The starting design is an antibody Fv whose heavy and light variable domains sit across the helices and strands of its target, an ABM domain-containing protein. Nothing here was measured: the structures and every effect on binding are predicted by a model.

Target sequence: MSLTVMITYTGKEDHAKQFMEEMIEQGIVNKIRAQEGNERYEYYLPVEDQHSILLIDRWKNQSALDIHHQSDMMKQIAILRKKYQLSMKVETFATD

Starting design: VH: QVQLQQSGPRLVRPSQTLSLTCAISGDSVTNMEMAWSWIRQSPSRGLEWLGRTKYVTTWKNDYAVSVKSRITVNPDTSRNQFTLQLNSVTPEDTALYYCARSPLYDIALENVFEYWGQGTLVTVSS VL: QSALTQPASVSGSPGQSITISCTGTSSDVEDDDFISWYQQHPDKAPKVLLYEDDMRASGVSSRFSGSKSGNTASLTISGLQAEDQADYHCSSYARPSGVVFGGGTKLTVL

Predicted starting complex, target first:
Amino acid sequence: MSLTVMITYTGKEDHAKQFMEEMIEQGIVNKIRAQEGNERYEYYLPVEDQHSILLIDRWKNQSALDIHHQSDMMKQIAILRKKYQLSMKVETFATD
Amino acid sequence: QVQLQQSGPRLVRPSQTLSLTCAISGDSVTNMEMAWSWIRQSPSRGLEWLGRTKYVTTWKNDYAVSVKSRITVNPDTSRNQFTLQLNSVTPEDTALYYCARSPLYDIALENVFEYWGQGTLVTVSS
Amino acid sequence: QSALTQPASVSGSPGQSITISCTGTSSDVEDDDFISWYQQHPDKAPKVLLYEDDMRASGVSSRFSGSKSGNTASLTISGLQAEDQADYHCSSYARPSGVVFGGGTKLTVL
């Protein structure tokens, strides 16, 4: 059963976009996409909310997601999120 | 608003099993974005995280090494609660026991317990 | 023995600032691991004050601030008030699983 995690990052001004750009520039996005069981890791810009970005993060099963959550990449992501002072809204969906 | 209400016996004899219940209102024990923990507090050891249960597609548990051989945390979806079982207790298990909720999705937030139960003082003595 | 070391007690007078330290002393707690801080009044459950070293939880006064340098985190309480008299606990995440708390610090307001 695959898992889709939708994360809305919100900050002041364009800080959310800057976070996204740094995630890409540091190669973190590519490392996550290379992890076993990652099926999708993509950012989207909400049309009507200029202070937010949406991440769609999909994993093949809970075990793959759990391994990702315990990885050093999660520390790197948390440091960047704090650097840009972003809040998160997280929604998780399970699909067959 | 989220509330955690604890229940269970306050006196347990050595070698028996300590069992406590945490009832949840304002949220679901199956909330895929949260984890449900037991934490205890004693004068000699302070606050001590014991373990947690979480549900995304399956139930998974994490336990502190110090109690791993004796602990079980059991969810009950029909009653929207979760329980602590601690086997083979000794007087050193005498403590004030709390249940608590933390975010699941971010390792940086796993030690952020925003909601706590009221606490249950459990004495282990003969 | 806790992997996070706090002073057993600190004291201050109303209006002063005080700082409580929390130092990682185990290989299970790294200097890039985030620290949370809890306030606990007598006979009450702990209440989260700070997370991610210096982020205030909802409803927490700006008199509470945090910092971290290396493996030592600090909680600073400015404009000390009588209500601040409580126990204070730090916490970190320890791998592969688990949460670690410091031994706690009793703050007395004189």

Binder residues carry the prefix H: or L: for the heavy or light chain, and target residues have none. Numbering runs sequentially along each chain.

On the heavy side, CDR-H1 touches the target strand at Val90 and Thr92, while CDR-H2 covers Met1, Leu3, Gln62 and Asp66. CDR-H3 rests against Met74, Met88 and Val90 and forms a salt bridge with Arg81. The light chain lays L:Phe34 on a helix and meets the nearby Lys75, Arg81 and Lys82 with acidic side chains. Each variant is made from the best design so far, which we call the working design, and compared with it.

## Arginine at H:54

Does H:Lys54→Arg improve affinity for the target? Yes, predicted affinity improves. Both side chains reach from CDR-H2 to form a salt bridge with Asp66, so the contact itself is not new. Arginine's broad, flat end may simply meet the carboxylate with better geometry. This variant becomes the working design.

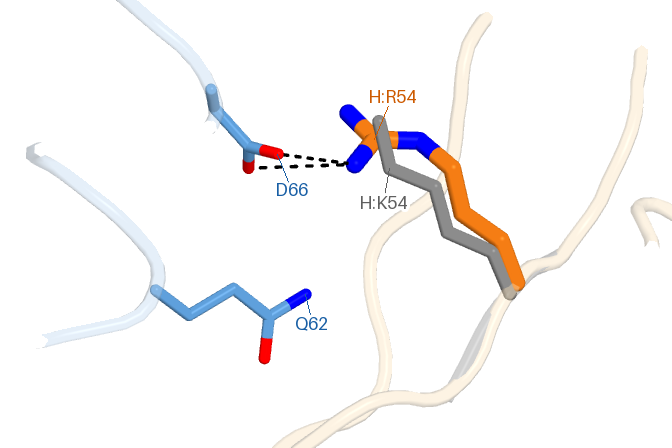
H:Lys54→Arg beside Gln62 and Asp66, with the old side chain in gray, the new one in orange and target residues in blue. Only one of the repeated predictions is pictured each time, with dashes for its possible hydrogen bonds; the description keeps to bonds found in a majority of the models.

## Tyrosines at H:54 and L:34

Would H:Arg54→Tyr with L:Phe34→Tyr be expected to raise or lower binding? Lower it, most likely, and by a lot. H:Tyr54 gives up the Asp66 salt bridge and only grazes Gln62. In CDR-L1, phenylalanine lay against Ala78, Ile79 and Lys82, whereas tyrosine keeps just Ala78, and L:Glu30 and L:Asp33 lose their bridges to Lys75. The added hydroxyl may unsettle that loop, but this variant cannot separate the edits. Neither is kept.

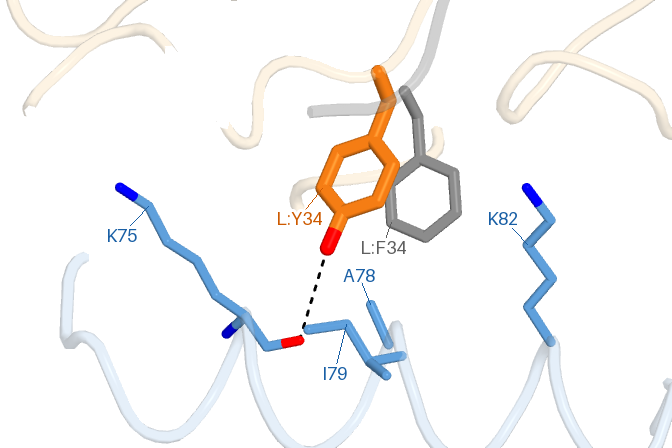
L:Phe34→Tyr with target residues Lys75, Ala78, Ile79 and Lys82.

## Glutamate at L:55

Would the L:Met55→Glu variant bind better or worse than the working design? Neither; it is predicted to bind about the same. Methionine in CDR-L2 hardly reaches Lys82 and Gln85, while glutamate forms a salt bridge with Lys82. That lysine already has acidic partners, so another may add little. The working design stays as it is.

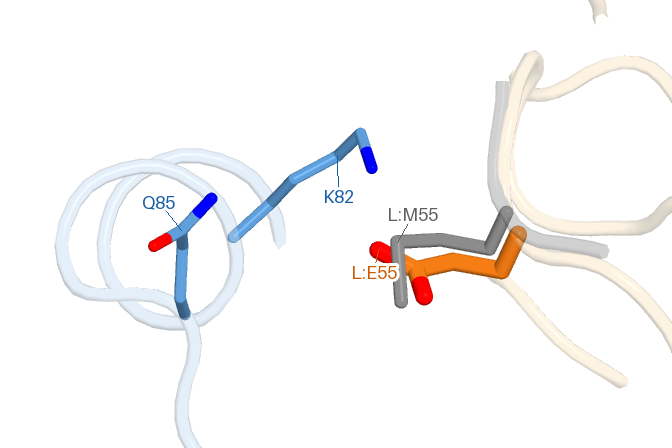
L:Met55→Glu near the target's Lys82 and Gln85.

## Lysine at H:54, aspartate at H:60

Does H:Arg54→Lys with H:Lys60→Asp favor binding or disfavor it? The model says it disfavors it. The restored H:Lys54 makes only a glancing contact with Asp66, in place of arginine's salt bridge. H:Lys60 was brushing Gln62, Ser63 and Asp66, and its replacement puts a negative charge close to Asp66. Repulsion plausibly compounds the reversal of an earlier gain, and both edits are dropped.

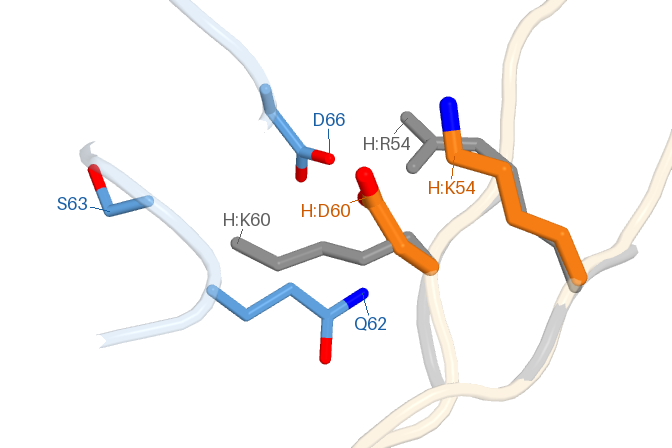
H:Lys60→Asp and H:Arg54→Lys with Gln62, Ser63 and Asp66.

## Tyrosine at L:53

Is it true that L:Asp53→Tyr would leave binding unaffected? Yes, predicted binding is essentially unaffected. The aspartate sits at the fringe of Lys82, while tyrosine lies against it and forms a hydrogen bond. The closer contact brings no evident benefit, and the edit is not carried forward.

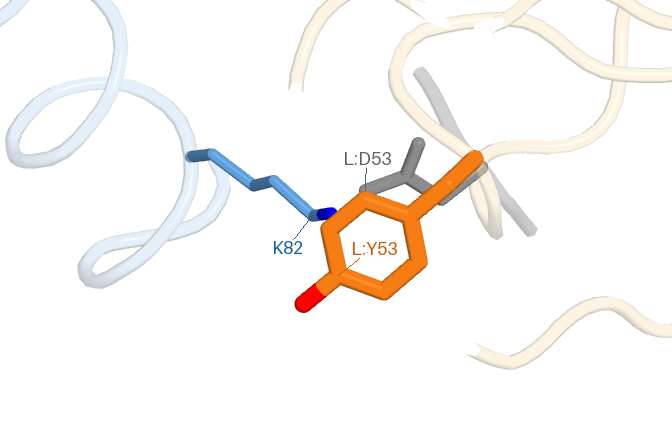
L:Asp53→Tyr next to the target's Lys82.

## Glutamate at H:58, lysine at L:95

Does H:Thr58→Glu with L:Arg95→Lys improve affinity? Yes, computed affinity improves. H:Glu58 keeps the backbone hydrogen bond to Gln62 but loses the one from threonine's side chain. In CDR-L3, lysine preserves arginine's packing against Gln70 and its hydrogen bond to that residue's backbone, though here it lacks the Asp72 salt bridge.

Those local losses don't explain a gain. Elsewhere H:Tyr105 now touches and hydrogen-bonds to Asp66, which may help. Neither edit can take the credit alone, and both enter the working design.

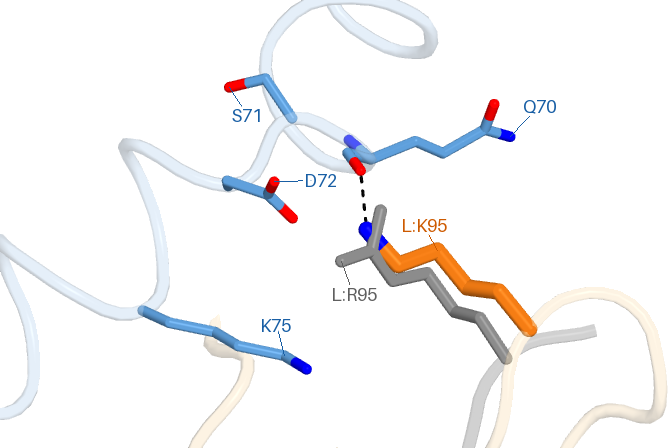
L:Arg95→Lys with Gln70, Ser71, Asp72 and Lys75.

## Asparagine at H:56, leucine at H:106

Should we expect H:Val56→Asn with H:Asp106→Leu to raise or lower binding? Lower it sharply, according to the prediction. Asparagine still touches Leu3 and Gln62, but brings a polar amide to a partly greasy spot. In CDR-H3, leucine trades the Arg81 salt bridge for contact with Met88 and Val90. Either the mismatch at Leu3 or the lost charge pair could be costly, and both edits are discarded.

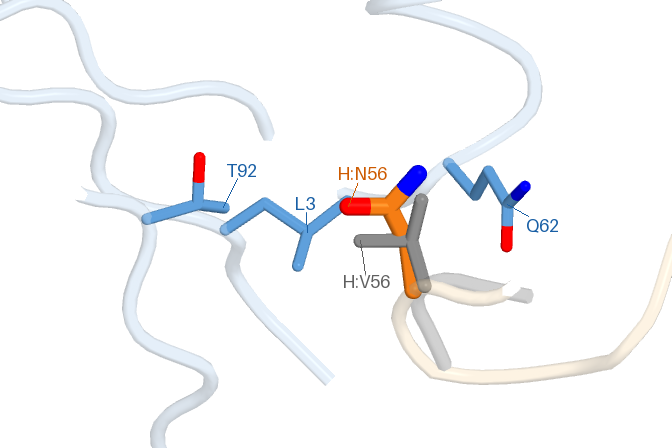
H:Val56→Asn among the target's Leu3, Gln62 and Thr92.

## Lysine at H:58

Would the H:Glu58→Lys variant bind better or worse than the working design? Worse, the model predicts. The backbone hydrogen bond to Gln62 survives the charge reversal, so the direct contact offers no explanation. Farther away, H:Tyr105 leaves Leu65 and Asp66 for Val90. The cost may be indirect, or may come from adding positive charge to a loop that already holds H:Arg54 and H:Lys60. Glutamate stays.

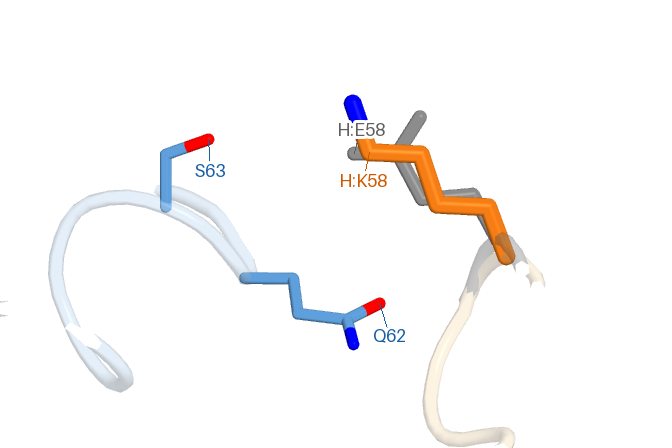
H:Glu58→Lys beside Gln62 and Ser63.

## Leucine at H:56, glutamate at L:55

Does H:Val56→Leu with L:Met55→Glu favor binding or disfavor it? It is predicted to favor it. Leucine covers Leu3 and Gln62 as valine did, with a larger hydrophobic side chain, and L:Glu55 again turns a faint contact with Lys82 into a salt bridge. H:Tyr105 shifts toward Met88 and Val90, and H:Glu33 also meets Val90.

Since L:Met55→Glu alone changed little in an earlier background, leucine is the likelier contributor, though the edits may cooperate. Both join the working design.

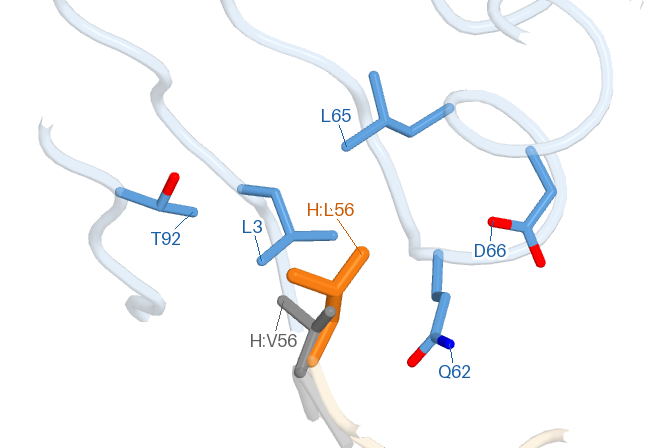
H:Val56→Leu with Leu3, Gln62, Leu65, Asp66 and Thr92.

## Asparagine at H:54, valine at L:34

Is it true that H:Arg54→Asn with L:Phe34→Val would leave binding unaffected? No, modelled binding drops. Asparagine loses the bridge to Asp66 and merely skims Gln62. Valine has no lasting contact with the target, where phenylalanine covered Ala78 and Ile79. Both replacements seem too short for their sites, and neither is kept.

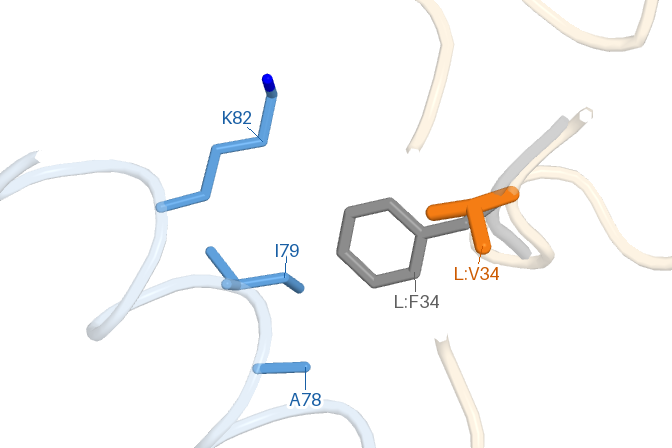
L:Phe34→Val with the target's Ala78, Ile79 and Lys82.

## Valine at H:105, glutamate at L:54

Does H:Tyr105→Val with L:Asp54→Glu improve affinity? No, predicted affinity falls. Tyrosine spans Met88 and Val90, but valine reaches only Val90, and H:Glu33 loses its own contact there. The longer acid at L:54 retains the salt bridge with Lys82. Lost hydrophobic packing is therefore the more obvious suspect, although the edits are not tested apart. The working design is unchanged.

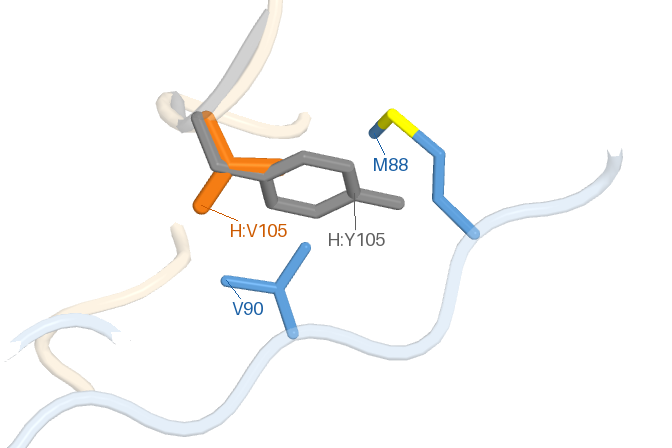
H:Tyr105→Val beside Met88 and Val90.

## Serine at L:32, histidine at L:54

Would L:Asp32→Ser with L:Asp54→His be expected to raise or lower binding? Most likely lower it, and steeply. In the working design these aspartates pair with Lys75 and Lys82, respectively. Serine makes no stable contact, and histidine scarcely meets Lys82. L:Glu30 also lets go of Lys75, while L:Asp53 picks up a bridge to Lys82. Removing negative charge opposite this basic helix is the probable cause, and both aspartates stay.

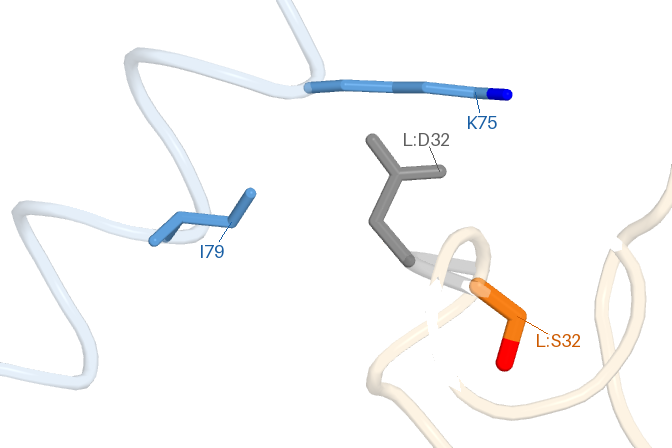
L:Asp32→Ser near Lys75 and Ile79.

## Tyrosine alone at H:54

Would the H:Arg54→Tyr variant bind better or worse than the working design? About the same, by the model's estimate. Tyrosine replaces the salt bridge with a hydrogen bond and packing against Asp66, so a positive charge appears dispensable here. This also points to L:Phe34→Tyr, or the combination, as the source of the large loss with the paired tyrosines, though the background has since changed. Arginine is retained.

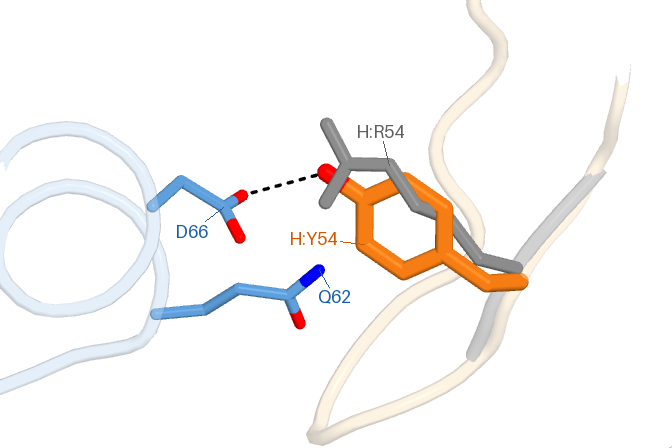
H:Arg54→Tyr with the target's Gln62 and Asp66.

## Tryptophan at H:56

Does H:Leu56→Trp favor binding or disfavor it? Neither, it seems from the prediction. Tryptophan keeps leucine's contacts with Leu3 and Gln62, extends to Leu65, Asp66 and His69, and adds a backbone hydrogen bond to Gln62. Meanwhile H:Tyr105 exchanges Met88 for Val5 and Ile7, and H:Ile107 loses Met74 and Lys75. The bulky ring's gains may be offset by these changes in CDR-H3. Leucine remains.

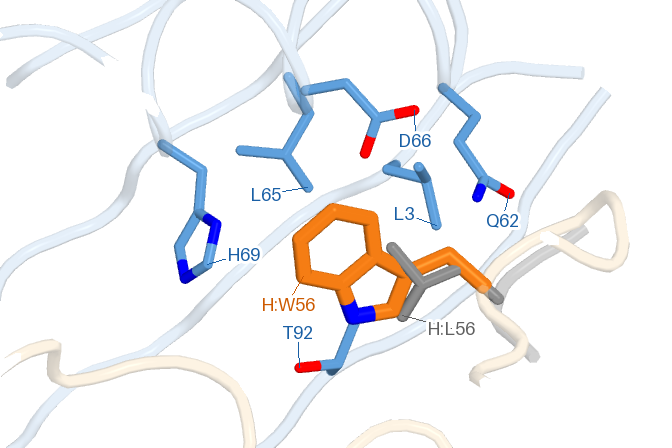
H:Leu56→Trp among Leu3, Gln62, Leu65, Asp66, His69 and Thr92.

## Glutamate at H:106, serine at L:95

Is it true that H:Asp106→Glu with L:Lys95→Ser would leave binding unaffected? Yes, computed binding is essentially steady. Glutamate reproduces aspartate's bridge to Arg81 and its contact with Met88. Serine loses lysine's hold on Gln70, H:Tyr105 moves from Met88 and Val90 to Leu65, and L:Glu30 parts from Lys75. These changes are either tolerated or cancel out, and neither edit is adopted.

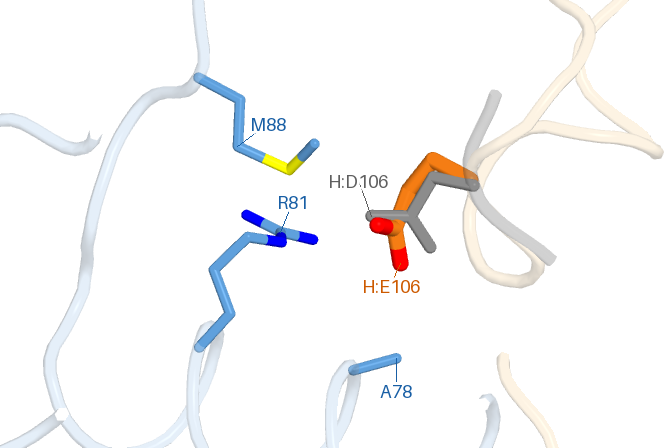
H:Asp106→Glu with Ala78, Arg81 and Met88.

## Arginine at H:32

Does H:Met32→Arg improve affinity? Yes, affinity is predicted to improve. Arginine in CDR-H1 rests on Thr92, as methionine did, and forms no salt bridge with the target. Its neighbor H:Glu33, however, gains a hydrogen bond to the Thr92 side chain. The edit may help by seating the loop better against the strand, and it enters the working design.

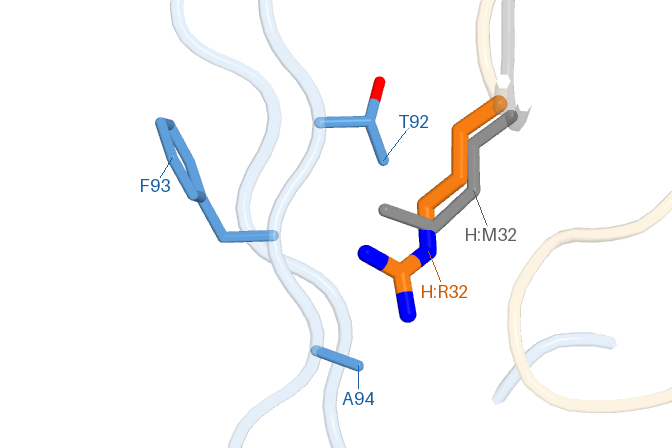
H:Met32→Arg beside Thr92, Phe93 and Ala94.

## Tyrosine at H:33, glycine at L:54

Would H:Glu33→Tyr with L:Asp54→Gly be expected to raise or lower binding? Lower it greatly, most likely. Tyrosine lies against Glu91 and Thr92 and keeps the hydrogen bond to the Thr92 backbone, but loses glutamate's bond to that side chain and its contact with Val90. Glycine removes a salt bridge with Lys82, and L:Asp32 separates from Lys75. New bridges from H:Lys60 to Asp66 and from L:Asp53 to Lys82 apparently fail to compensate. Either edit could be responsible, and neither is kept.

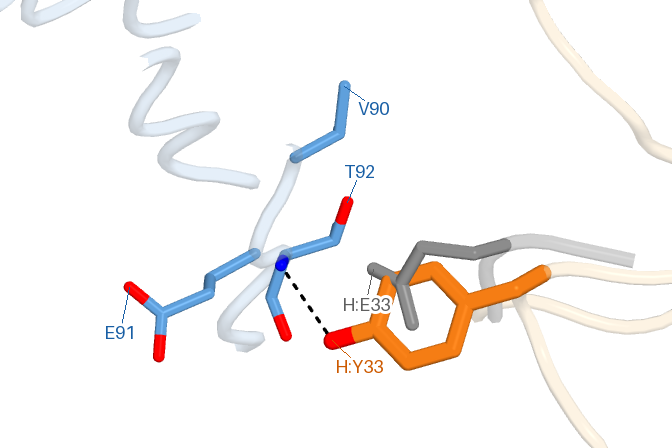
H:Glu33→Tyr with Val90, Glu91 and Thr92.

## What this target wants from a binder

The best design overall carries H:Met32→Arg, H:Lys54→Arg, H:Val56→Leu, H:Thr58→Glu, L:Met55→Glu and L:Arg95→Lys. It is predicted to bind far better than the starting design, and its interface is modelled with confidence.

Final design: VH: QVQLQQSGPRLVRPSQTLSLTCAISGDSVTNREMAWSWIRQSPSRGLEWLGRTRYLTEWKNDYAVSVKSRITVNPDTSRNQFTLQLNSVTPEDTALYYCARSPLYDIALENVFEYWGQGTLVTVSS VL: QSALTQPASVSGSPGQSITISCTGTSSDVEDDDFISWYQQHPDKAPKVLLYEDDERASGVSSRFSGSKSGNTASLTISGLQAEDQADYHCSSYAKPSGVVFGGGTKLTVL

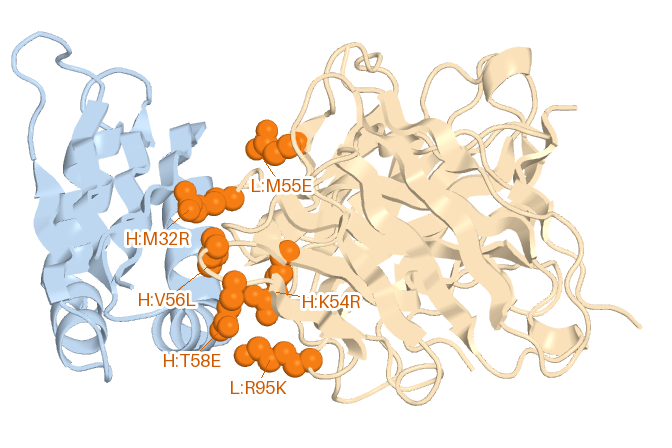
The whole final complex, with the target in pale blue, the binder in pale orange and side chains that differ from the start as orange spheres.

The predictions favor an acidic surface facing the target's Lys75, Arg81 and Lys82. L:Glu30, L:Asp32 and L:Asp33 pair with Lys75, L:Glu52 and H:Asp106 with Arg81, and L:Asp54 and L:Glu55 with Lys82. Every variant that removes the acid at L:32, L:54 or H:106 fares far worse, though each includes a second edit. Simply adding another partner for Lys82 changes little.

They also favor substantial hydrophobic or aromatic side chains on the nonpolar patches: L:Phe34 on Ala78 and Ile79, H:Tyr105 on Met88 and Val90, H:Ile107 on Met74, and H:Leu56 on Leu3, where tryptophan offers no advantage. Paired edits counsel against valine or tyrosine at L:34, valine at H:105 and asparagine at H:56.

Near Asp66, the preferred residue at H:54 is one that reaches it with a broad hydrogen-bonding group, either arginine or tyrosine. H:Thr57 and the backbone of H:Glu58 hold Gln62. Lysine at H:58 is disfavored, and aspartate at H:60 probably is too. At the strand, the predictions favor H:Arg32 against Thr92, with H:Glu33 hydrogen-bonding to both the backbone and the side chain of that threonine.